# Side chain by side chain: a nanobody against a phage connector protein

The target is a phage gp6-like head-tail connector protein from Proteiniclasticum.

Target sequence (possibly one domain of the full protein): MSLKNEPIQYLPMAKDRINVTFSHRDEDIKRMIAEAMVKIRAWVGQIDFDPESDVSDTVGILANEMLLDYVRYKWNGSGQYFMQEHRPAILTLQMEVAKRDKKK

Starting nanobody: QVQLVESGGGLVQAGGSLRLSCAASGSFFMVILMGWYRQAPGKQRELVAAIYSSGYTKYADSVKGRFTISRDNAKNTVYLQMNSLKPGDTAVYYCNLLVIQGVELVNYWGQGTQVTVSS

Predicted starting complex, target first:
Amino acid sequence: MSLKNEPIQYLPMAKDRINVTFSHRDEDIKRMIAEAMVKIRAWVGQIDFDPESDVSDTVGILANEMLLDYVRYKWNGSGQYFMQEHRPAILTLQMEVAKRDKKK
Amino acid sequence: QVQLVESGGGLVQAGGSLRLSCAASGSFFMVILMGWYRQAPGKQRELVAAIYSSGYTKYADSVKGRFTISRDNAKNTVYLQMNSLKPGDTAVYYCNLLVIQGVELVNYWGQGTQVTVSS
């Protein structure tokens, strides 16, 4: 679709979130980013992932935080707890997606 | 429930520097965005700088290269380093915090801190 949905664009930010400076696990981290994109879309519907989303793009900025924290949970072996512990964020993002779609 | 504590404003000569800080505390689920806005008398409040939860930053064109936004994630504190200040930077500067609270996006605003740049 567009370059903005590419997992590689999040790799530096994801590594920063999990405090990683080495590169030999980059493919694993990219897989976690891709998994985050799939999971978030399953929870909230079709959205674009753009790490440089504008301050006015509430869907984009919420999706970015959710993606990065998902990677952190997976990296720490806690992926099974993400959805329940982030239910407020998932519901909020669902509401913002609905608002966006209503305007269209 | 959320409190913003701003500091660092004041009077400075043109060419000088100031560092603003804003600490966020209270009960919220997640910080999404932190930023600084400013408002001069008779003008609309404008974005000066924002820092995303991802770490990316945005700046107003008028401050690029002179101002630097940064944050301390552990303290939920945002900073604005203002260098090469000009009289046109004179304004009240407001800290802004966009958070998830409950299941809503909520903006919180600081009370503002005066920055005055004399020629």

The structures and binding effects described here are all inferred by computation; none has been observed in an experiment.

## The CDR2 loop

The first candidate carries S54M in CDR2, the second of the nanobody's three binding loops. Introduce S54M and what you get is a clear predicted decline in binding against the reference, meaning the best design so far, which here is the starting nanobody. The reference does not change. The binder's Ser54 makes only marginal contact with the target's Met13 and Leu68, both on helices. The model cannot place Met54 with confidence, so the contacts say little about the cause. One possibility is that a long, flexible side chain doesn't settle well at this spot.

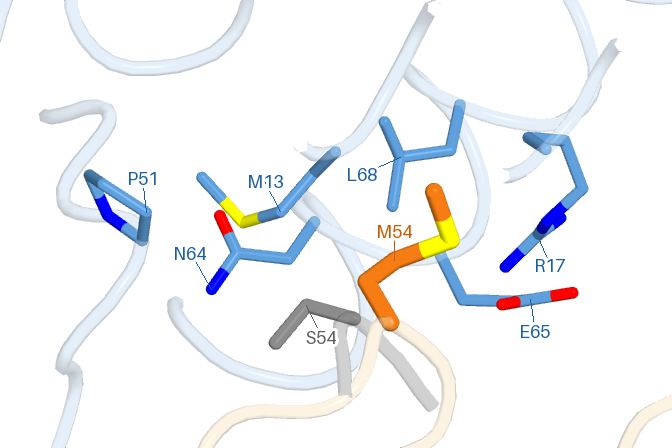
The S54M mutation in close-up, with the old side chain in gray, the new one in orange and target residues including Met13, Arg17, Glu65 and Leu68 in blue. Dashes in these pictures mark polar contacts in a single prediction; the description keeps to bonds found in a majority of the models.

Next comes Y56R, also in CDR2. It is binding to the target that is assessed for this variant, and it is predicted to bind more strongly than the reference, by a clear margin. Y56R is carried forward. In the old design, the binder's Tyr56 rests against the target's Met13 and Glu52. Arg56 gives up Met13 but stays against Glu52, and its side chain hydrogen-bonds to the backbone of the target's Glu52 and Ser53. A positive charge beside an acidic residue is a plausible reason for the gain.

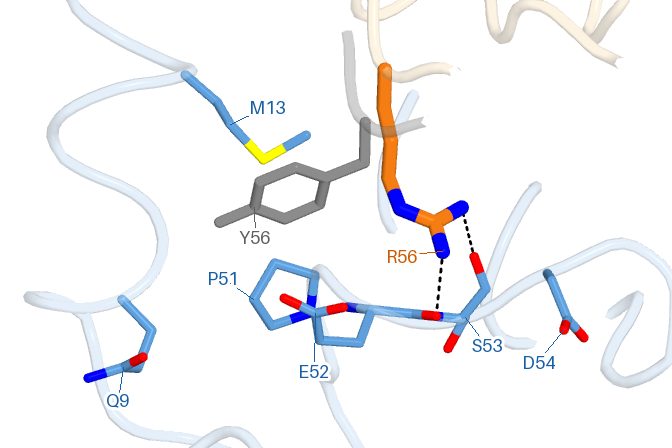
The Y56R mutation in close-up, with target residues including Met13, Glu52, Ser53 and Asp54.

## Where CDR1 and CDR3 meet the helices

The next candidate pairs S54N in CDR2 with I100P in CDR3. Once both are made, the binder is expected to grip the target far more loosely than the reference does, so neither is kept. Ser54 touches several helix residues only lightly, while the binder's Ile100 sits against the target's Leu62, Pro88, Ala89 and Thr92. Neither replacement can be placed confidently. Losing Ile100's greasy contacts probably hurts, but the two mutations were tried together, so the blame can't be divided.

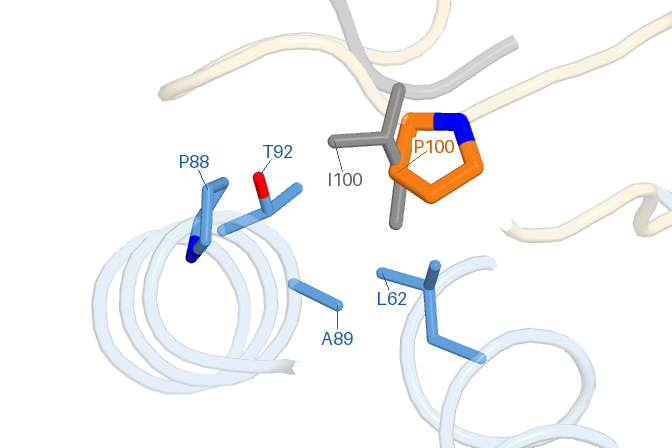
The I100P mutation in close-up, with the target's Leu62, Pro88, Ala89 and Thr92.

F29L and I32V both fall in CDR1. Introduced into the reference together, they produce a large predicted loss in binding to the target, and the reference stands. The binder's Phe29 lies against the target's His86 and Pro88, and its Ile32 against Ile61, Leu62 and Glu65. Neither new side chain has a dependable position in the model. Both mutations trim hydrophobic bulk, which may leave the contact with the helices poorer, though nothing here shows which one matters more.

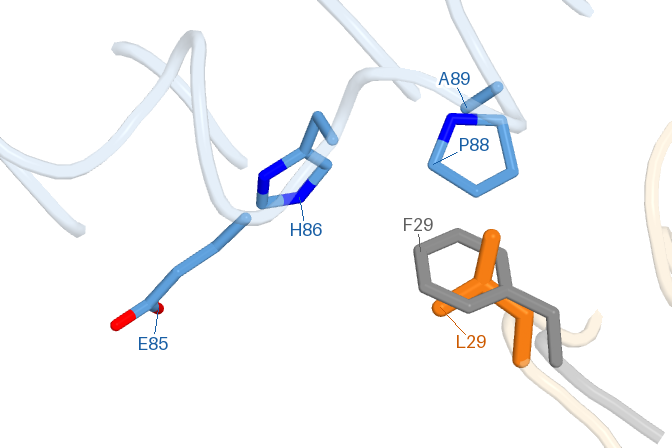
The F29L mutation in close-up, with the target's Glu85, His86, Pro88 and Ala89.

Another pair joins S54G in CDR2 to E104D in CDR3. In silico, the combination should lower affinity for the target, clearly though not drastically, and it is set aside. Gly54 keeps only faint contact with the target's Arg17 and Leu68. At position 104, the binder's backbone loses its hydrogen bond to the target's Thr92, and Asp104 is left just grazing that residue. Nearby, the binder's Leu105 no longer touches Thr58. The lost hydrogen bond may contribute, but the glycine could matter as well.

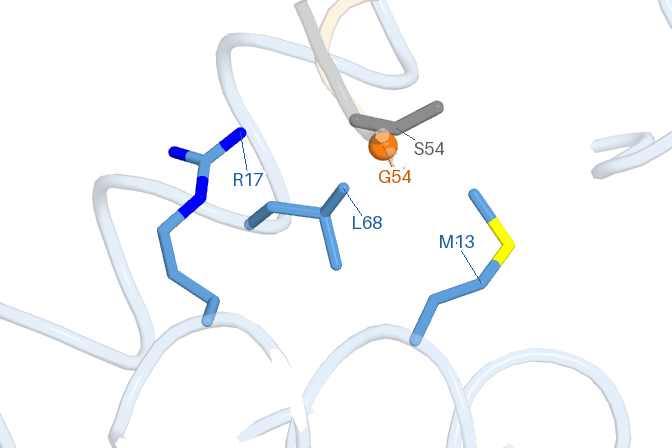
The S54G mutation in close-up, with the target's Met13, Arg17 and Leu68.

V103N and L105H change two CDR3 residues at once. Looking at this pair, the predicted binding verdict is strongly unfavorable, and neither goes forward. In the reference, the binder's Val103 sits against the target's Leu91, and its backbone hydrogen-bonds to Thr92. Leu105 nestles against Thr58, Leu62 and Glu96. With Asn103 and His105, the model is unsure of both side chains. Putting polar groups where hydrophobic ones met leucines is a likely problem, although the pair doesn't show how the damage is shared.

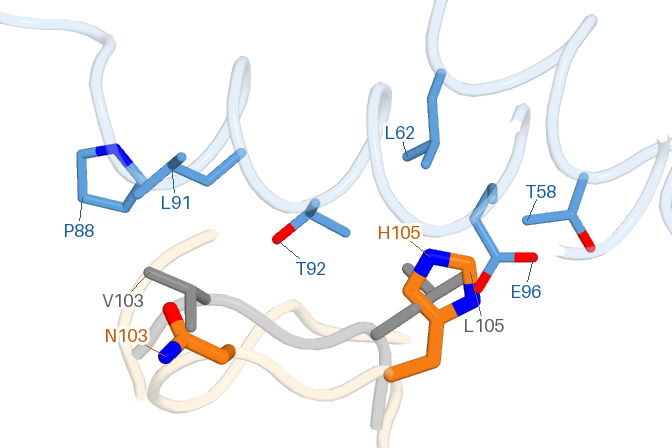
The V103N and L105H mutations in close-up, with target residues including Thr58, Leu62, Leu91, Thr92 and Glu96.

## Aromatic positions in CDR1 and CDR2

F29W swaps one aromatic side chain in CDR1 for a larger one. Introduce it and what you get is a clear predicted decline in binding, so Phe29 stays. The contacts alone would not suggest this: Trp29 still lies against the target's His86 and Pro88, and adds Ala89. The extra bulk may fit less comfortably, but the contact list can't confirm that.

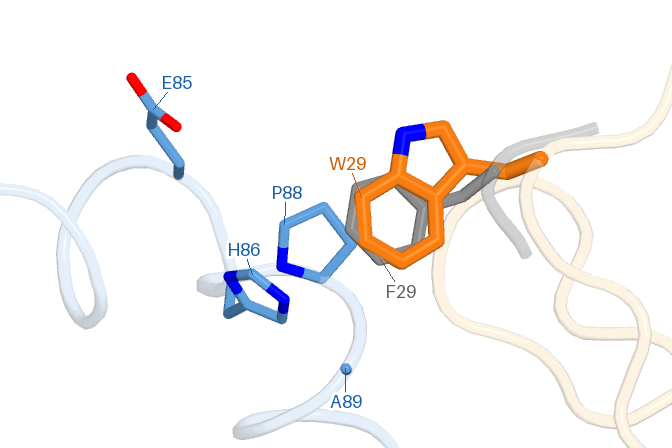
The F29W mutation in close-up, with the target's Glu85, His86, Pro88 and Ala89.

Y52W makes a similar exchange in CDR2. It is binding to the target that is assessed for this variant, which is predicted to bind less strongly than the reference, again by a clear margin. The reference keeps its tyrosine. Trp52 holds the same neighbors as Tyr52, namely the target's Asp54, Val55 and Ile61, but the side chain's hydrogen bond to the backbone of Val55 is gone. Tryptophan's larger ring system may also suit the site less well, and the contacts don't settle which factor counts.

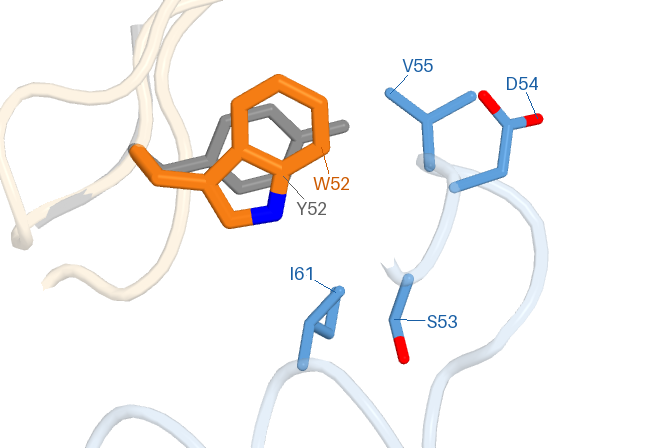
The Y52W mutation in close-up, with the target's Ser53, Asp54, Val55 and Ile61.

The next candidate combines F29L in CDR1 with S54T in CDR2. Once both are made, the binder is predicted to grip the target about as tightly as the reference does, and the reference is left unchanged. Leu29 keeps Pro88 but loses His86, which the binder's Met30 now meets instead. Thr54 settles against the target's Met13 and Asn64, a firmer contact than Ser54 had. Elsewhere, the binder's Ser53 loses a hydrogen bond to Glu65, and Leu105 loses Thr58. The gains and losses may roughly cancel.

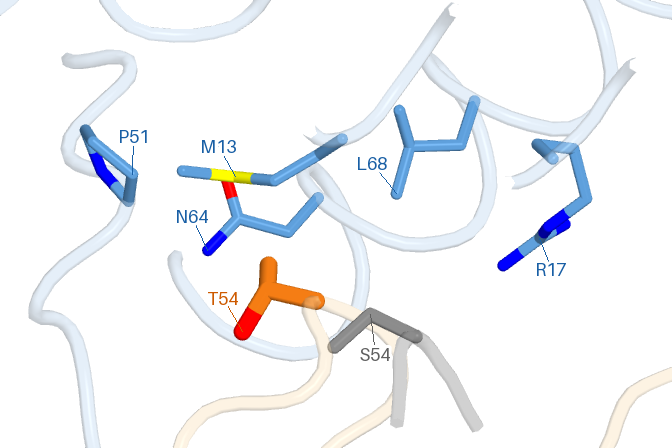
The S54T mutation in close-up, with target residues including Met13, Arg17, Asn64 and Leu68.

## The middle of CDR1

L33Q puts a polar side chain into CDR1. Introduced into the reference, it produces a large predicted loss in binding to the target, and Leu33 is retained. The binder's Leu33 rests against the target's Val55, a hydrophobic residue in a loop. Gln33 has no reliable placement in the model. A polar amide is a poor match for valine, which probably explains at least part of the drop.

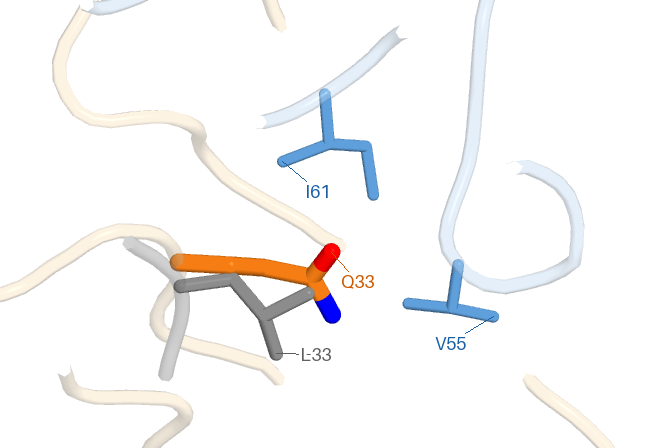
The L33Q mutation in close-up, with the target's Val55 and Ile61.

L33D returns to the same position, this time with K58T in CDR2. In silico, the pair should lower affinity for the target by a large amount, and both mutations are dropped. Besides Leu33's contact with Val55, the reference has a salt bridge, a pairing of opposite charges, between the binder's Lys58 and the target's Asp54. Neither Asp33 nor Thr58 is placed with confidence. The first puts a charge beside a hydrophobic residue and the second removes a charge that had a partner. Either could do harm, and the test can't separate them.

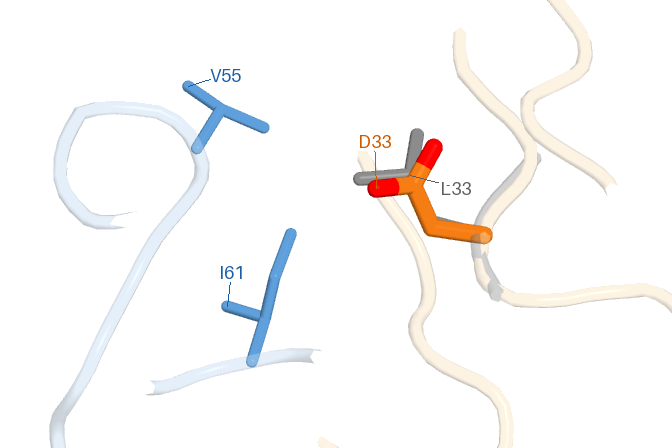
The L33D mutation laid onto the earlier design's pose, with the target's Val55 and Ile61.

M30R brings a positive charge into CDR1. Looking at M30R, the predicted binding verdict is strongly unfavorable, and Met30 remains. In the reference, Met30 lies against the target's Glu65. Arginine might be expected to welcome an acidic neighbor, yet the model finds no trustworthy position for it. Charge alone therefore doesn't account for the result, and the contacts offer no better explanation.

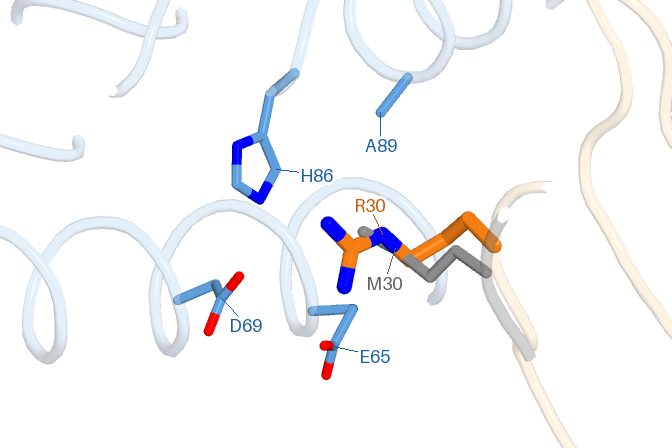
The M30R mutation laid onto the earlier design's pose, with the target's Glu65, Asp69, His86 and Ala89.

## Across all three loops

Y52F removes only a hydroxyl group from the CDR2 tyrosine. Introduce Y52F and what you get is a clear predicted improvement in binding, and the mutation joins the reference. Phe52 stays against the target's Val55 and Ile61, but gives up its contact with Asp54 and the side chain's hydrogen bond to the backbone of Val55. The binder's Ser54 now reaches Met13. A purely hydrophobic ring may suit Val55 and Ile61 better, enough to outweigh the lost hydrogen bond.

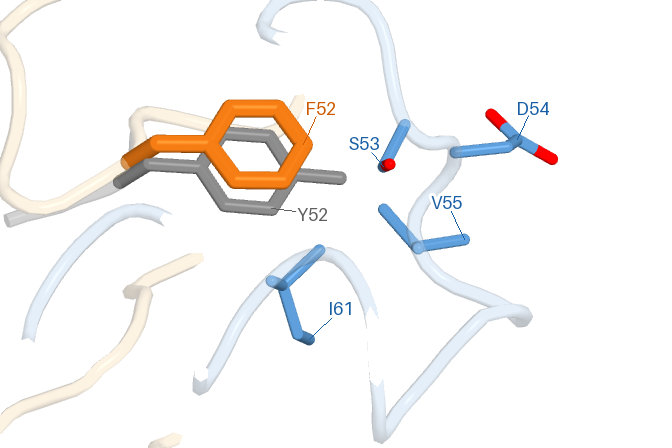
The Y52F mutation in close-up, with the target's Ser53, Asp54, Val55 and Ile61.

I100T makes a CDR3 side chain smaller and more polar. It is binding to the target that is assessed for this variant, and it is predicted to bind far less strongly than the reference, which keeps Ile100. Where Ile100 meets Leu62, Pro88, Ala89 and Thr92, Thr100 only brushes Leu62. The binder's Val103 picks up Pro88, but Phe29 loses that same residue, Leu105 loses Leu62, and the backbone of Glu104 loses its hydrogen bond to Thr92. The likeliest reason is the loss of hydrophobic contact at position 100.

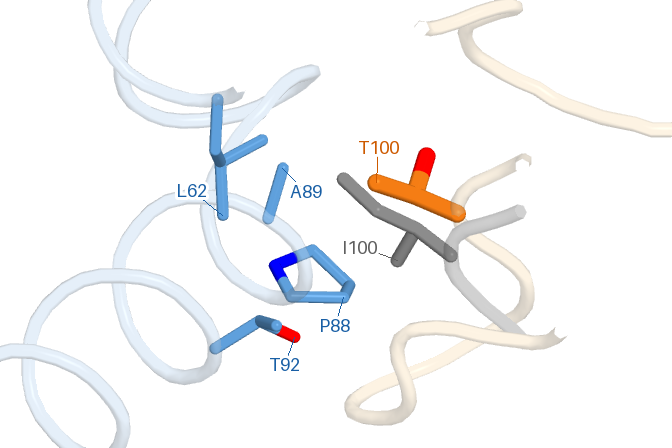
The I100T mutation in close-up, with the target's Leu62, Pro88, Ala89 and Thr92.

M30K in CDR1 and S54T in CDR2 arrive together. Once both are made, the binder is predicted to grip the target more tightly than the reference does, by a clear margin, and both are carried forward. Lys30 remains against the target's Glu65 and forms salt bridges with Glu65 and Asp69. Thr54 meets Met13, Asn64 and Leu68, where Ser54 had only Met13. The binder's Arg56 also trades a hydrogen bond to the backbone of Pro51 for one to that of Glu52. New charge pairing is a reasonable explanation, but threonine's added contacts may help too, and the pair doesn't isolate either.

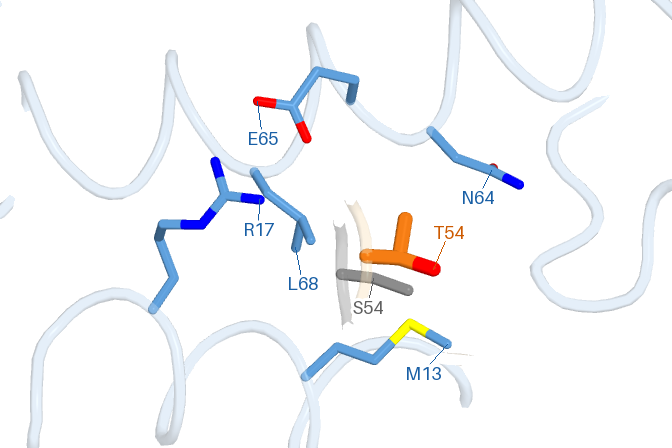
The S54T mutation in close-up, with target residues including Met13, Asn64, Glu65 and Leu68.

## The edges of the contact

L33V in CDR1 is paired with E104G in CDR3. Introduced into the reference, they produce no net predicted change in binding to the target, so the reference stays as it is. Val33 still rests against the target's Val55, and the backbone at position 104 still hydrogen-bonds to Thr92. The backbone of the binder's Val103 does lose its own bond to Thr92. Keeping a hydrophobic side chain at position 33 may be why so little shifts.

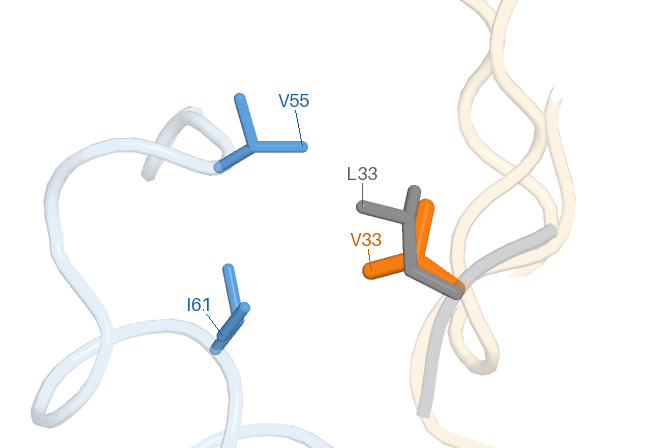
The L33V mutation in close-up, with the target's Val55 and Ile61.

R56H changes the arginine that now sits in CDR2. In silico, it should lower affinity for the target by a large amount, and Arg56 is kept. Arg56 forms a salt bridge with the target's Glu52 and hydrogen-bonds to the backbone of Glu52 and Ser53. His56 still touches Glu52 but does neither, and the binder's Ile100 also loses Thr92. Histidine is shorter and usually carries little positive charge at neutral pH, which fits the lost interactions.

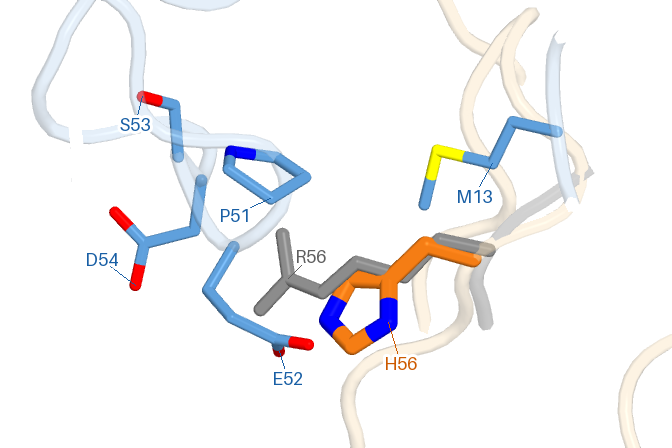
The R56H mutation in close-up, with target residues including Met13, Glu52, Ser53 and Asp54.

L98I exchanges one hydrophobic CDR3 residue for another of the same size. Looking at L98I, the predicted binding verdict is strongly unfavorable, and Leu98 stays. Leu98 has only slight contact with the target's Ile61, and Ile98 has none that lasts. The binder's Leu105 also loses Glu96. These changes look too small to explain so large a drop. The different branching of isoleucine may disturb the loop itself, but the contacts can't show that.

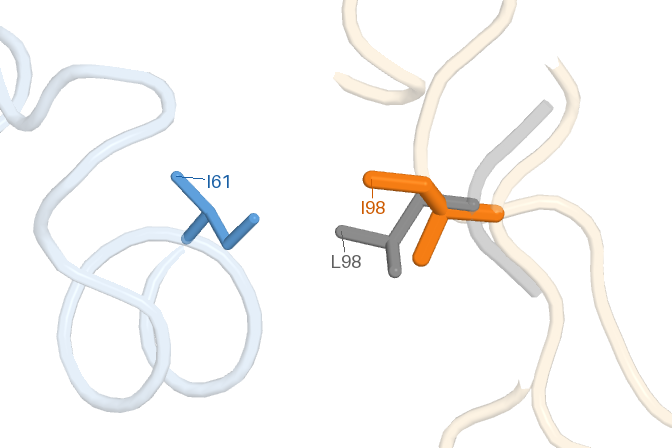
The L98I mutation in close-up, with the target's Ile61.

## The best design and what this target wants

The best design overall carries M30K, Y52F, S54T and Y56R, and is predicted to bind far more strongly than the starting nanobody.

Final nanobody: QVQLVESGGGLVQAGGSLRLSCAASGSFFKVILMGWYRQAPGKQRELVAAIFSTGRTKYADSVKGRFTISRDNAKNTVYLQMNSLKPGDTAVYYCNLLVIQGVELVNYWGQGTQVTVSS

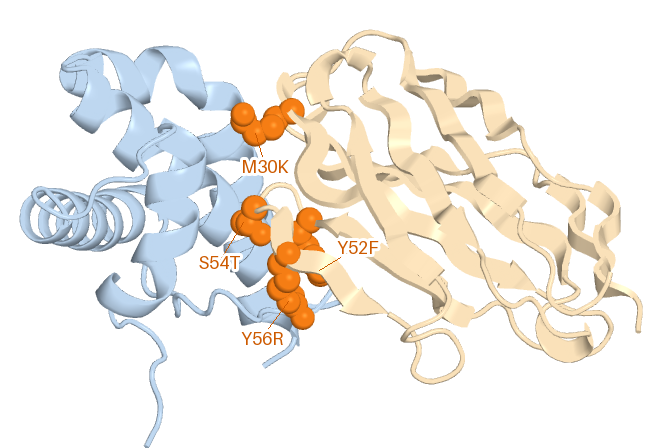
The whole final complex, with the target in pale blue, the binder in pale orange and the side chains that differ from the start as orange spheres.

The predictions favor a hydrophobic core flanked by positive charges. In CDR3, Ile100 lies against Leu62, Pro88, Ala89 and Thr92 of the target, and shrinking it to threonine is predicted to be very costly. Val103 and Leu105 extend this surface toward Leu91, Thr58 and Leu62. Polar replacements there look harmful, though they were tried only as a pair. The backbones of Val103 and Glu104 add hydrogen bonds to Thr92. Leu98 is also best left alone, for reasons the contacts don't reveal.

In CDR1, position 33 calls for a hydrophobic side chain against Val55. Glutamine is predicted to fail badly there, while valine is tolerated alongside E104G. Phenylalanine is the safest choice at position 29: tryptophan scores as a setback, and leucine's two outings, each with a partner, disagree. Ile32 fills a hydrophobic site by Ile61 and Leu62, but was varied only alongside F29L.

In CDR2, position 52 favors phenylalanine over both tyrosine and tryptophan. Position 54 seems to want something compact. Threonine does well or neutrally in company, while methionine alone is predicted to weaken binding.

The target's acidic residues reward well-placed positive charge. Arg56 answers Glu52, and histidine is a poor substitute. Lys58 pairs with Asp54, and is probably worth keeping, though its removal was tested only with L33D. Lys30 pairs with Glu65 and Asp69 in a successful combination, yet arginine at the same position, in an earlier background, is predicted to do badly. Charge helps here only when the side chain that carries it also fits.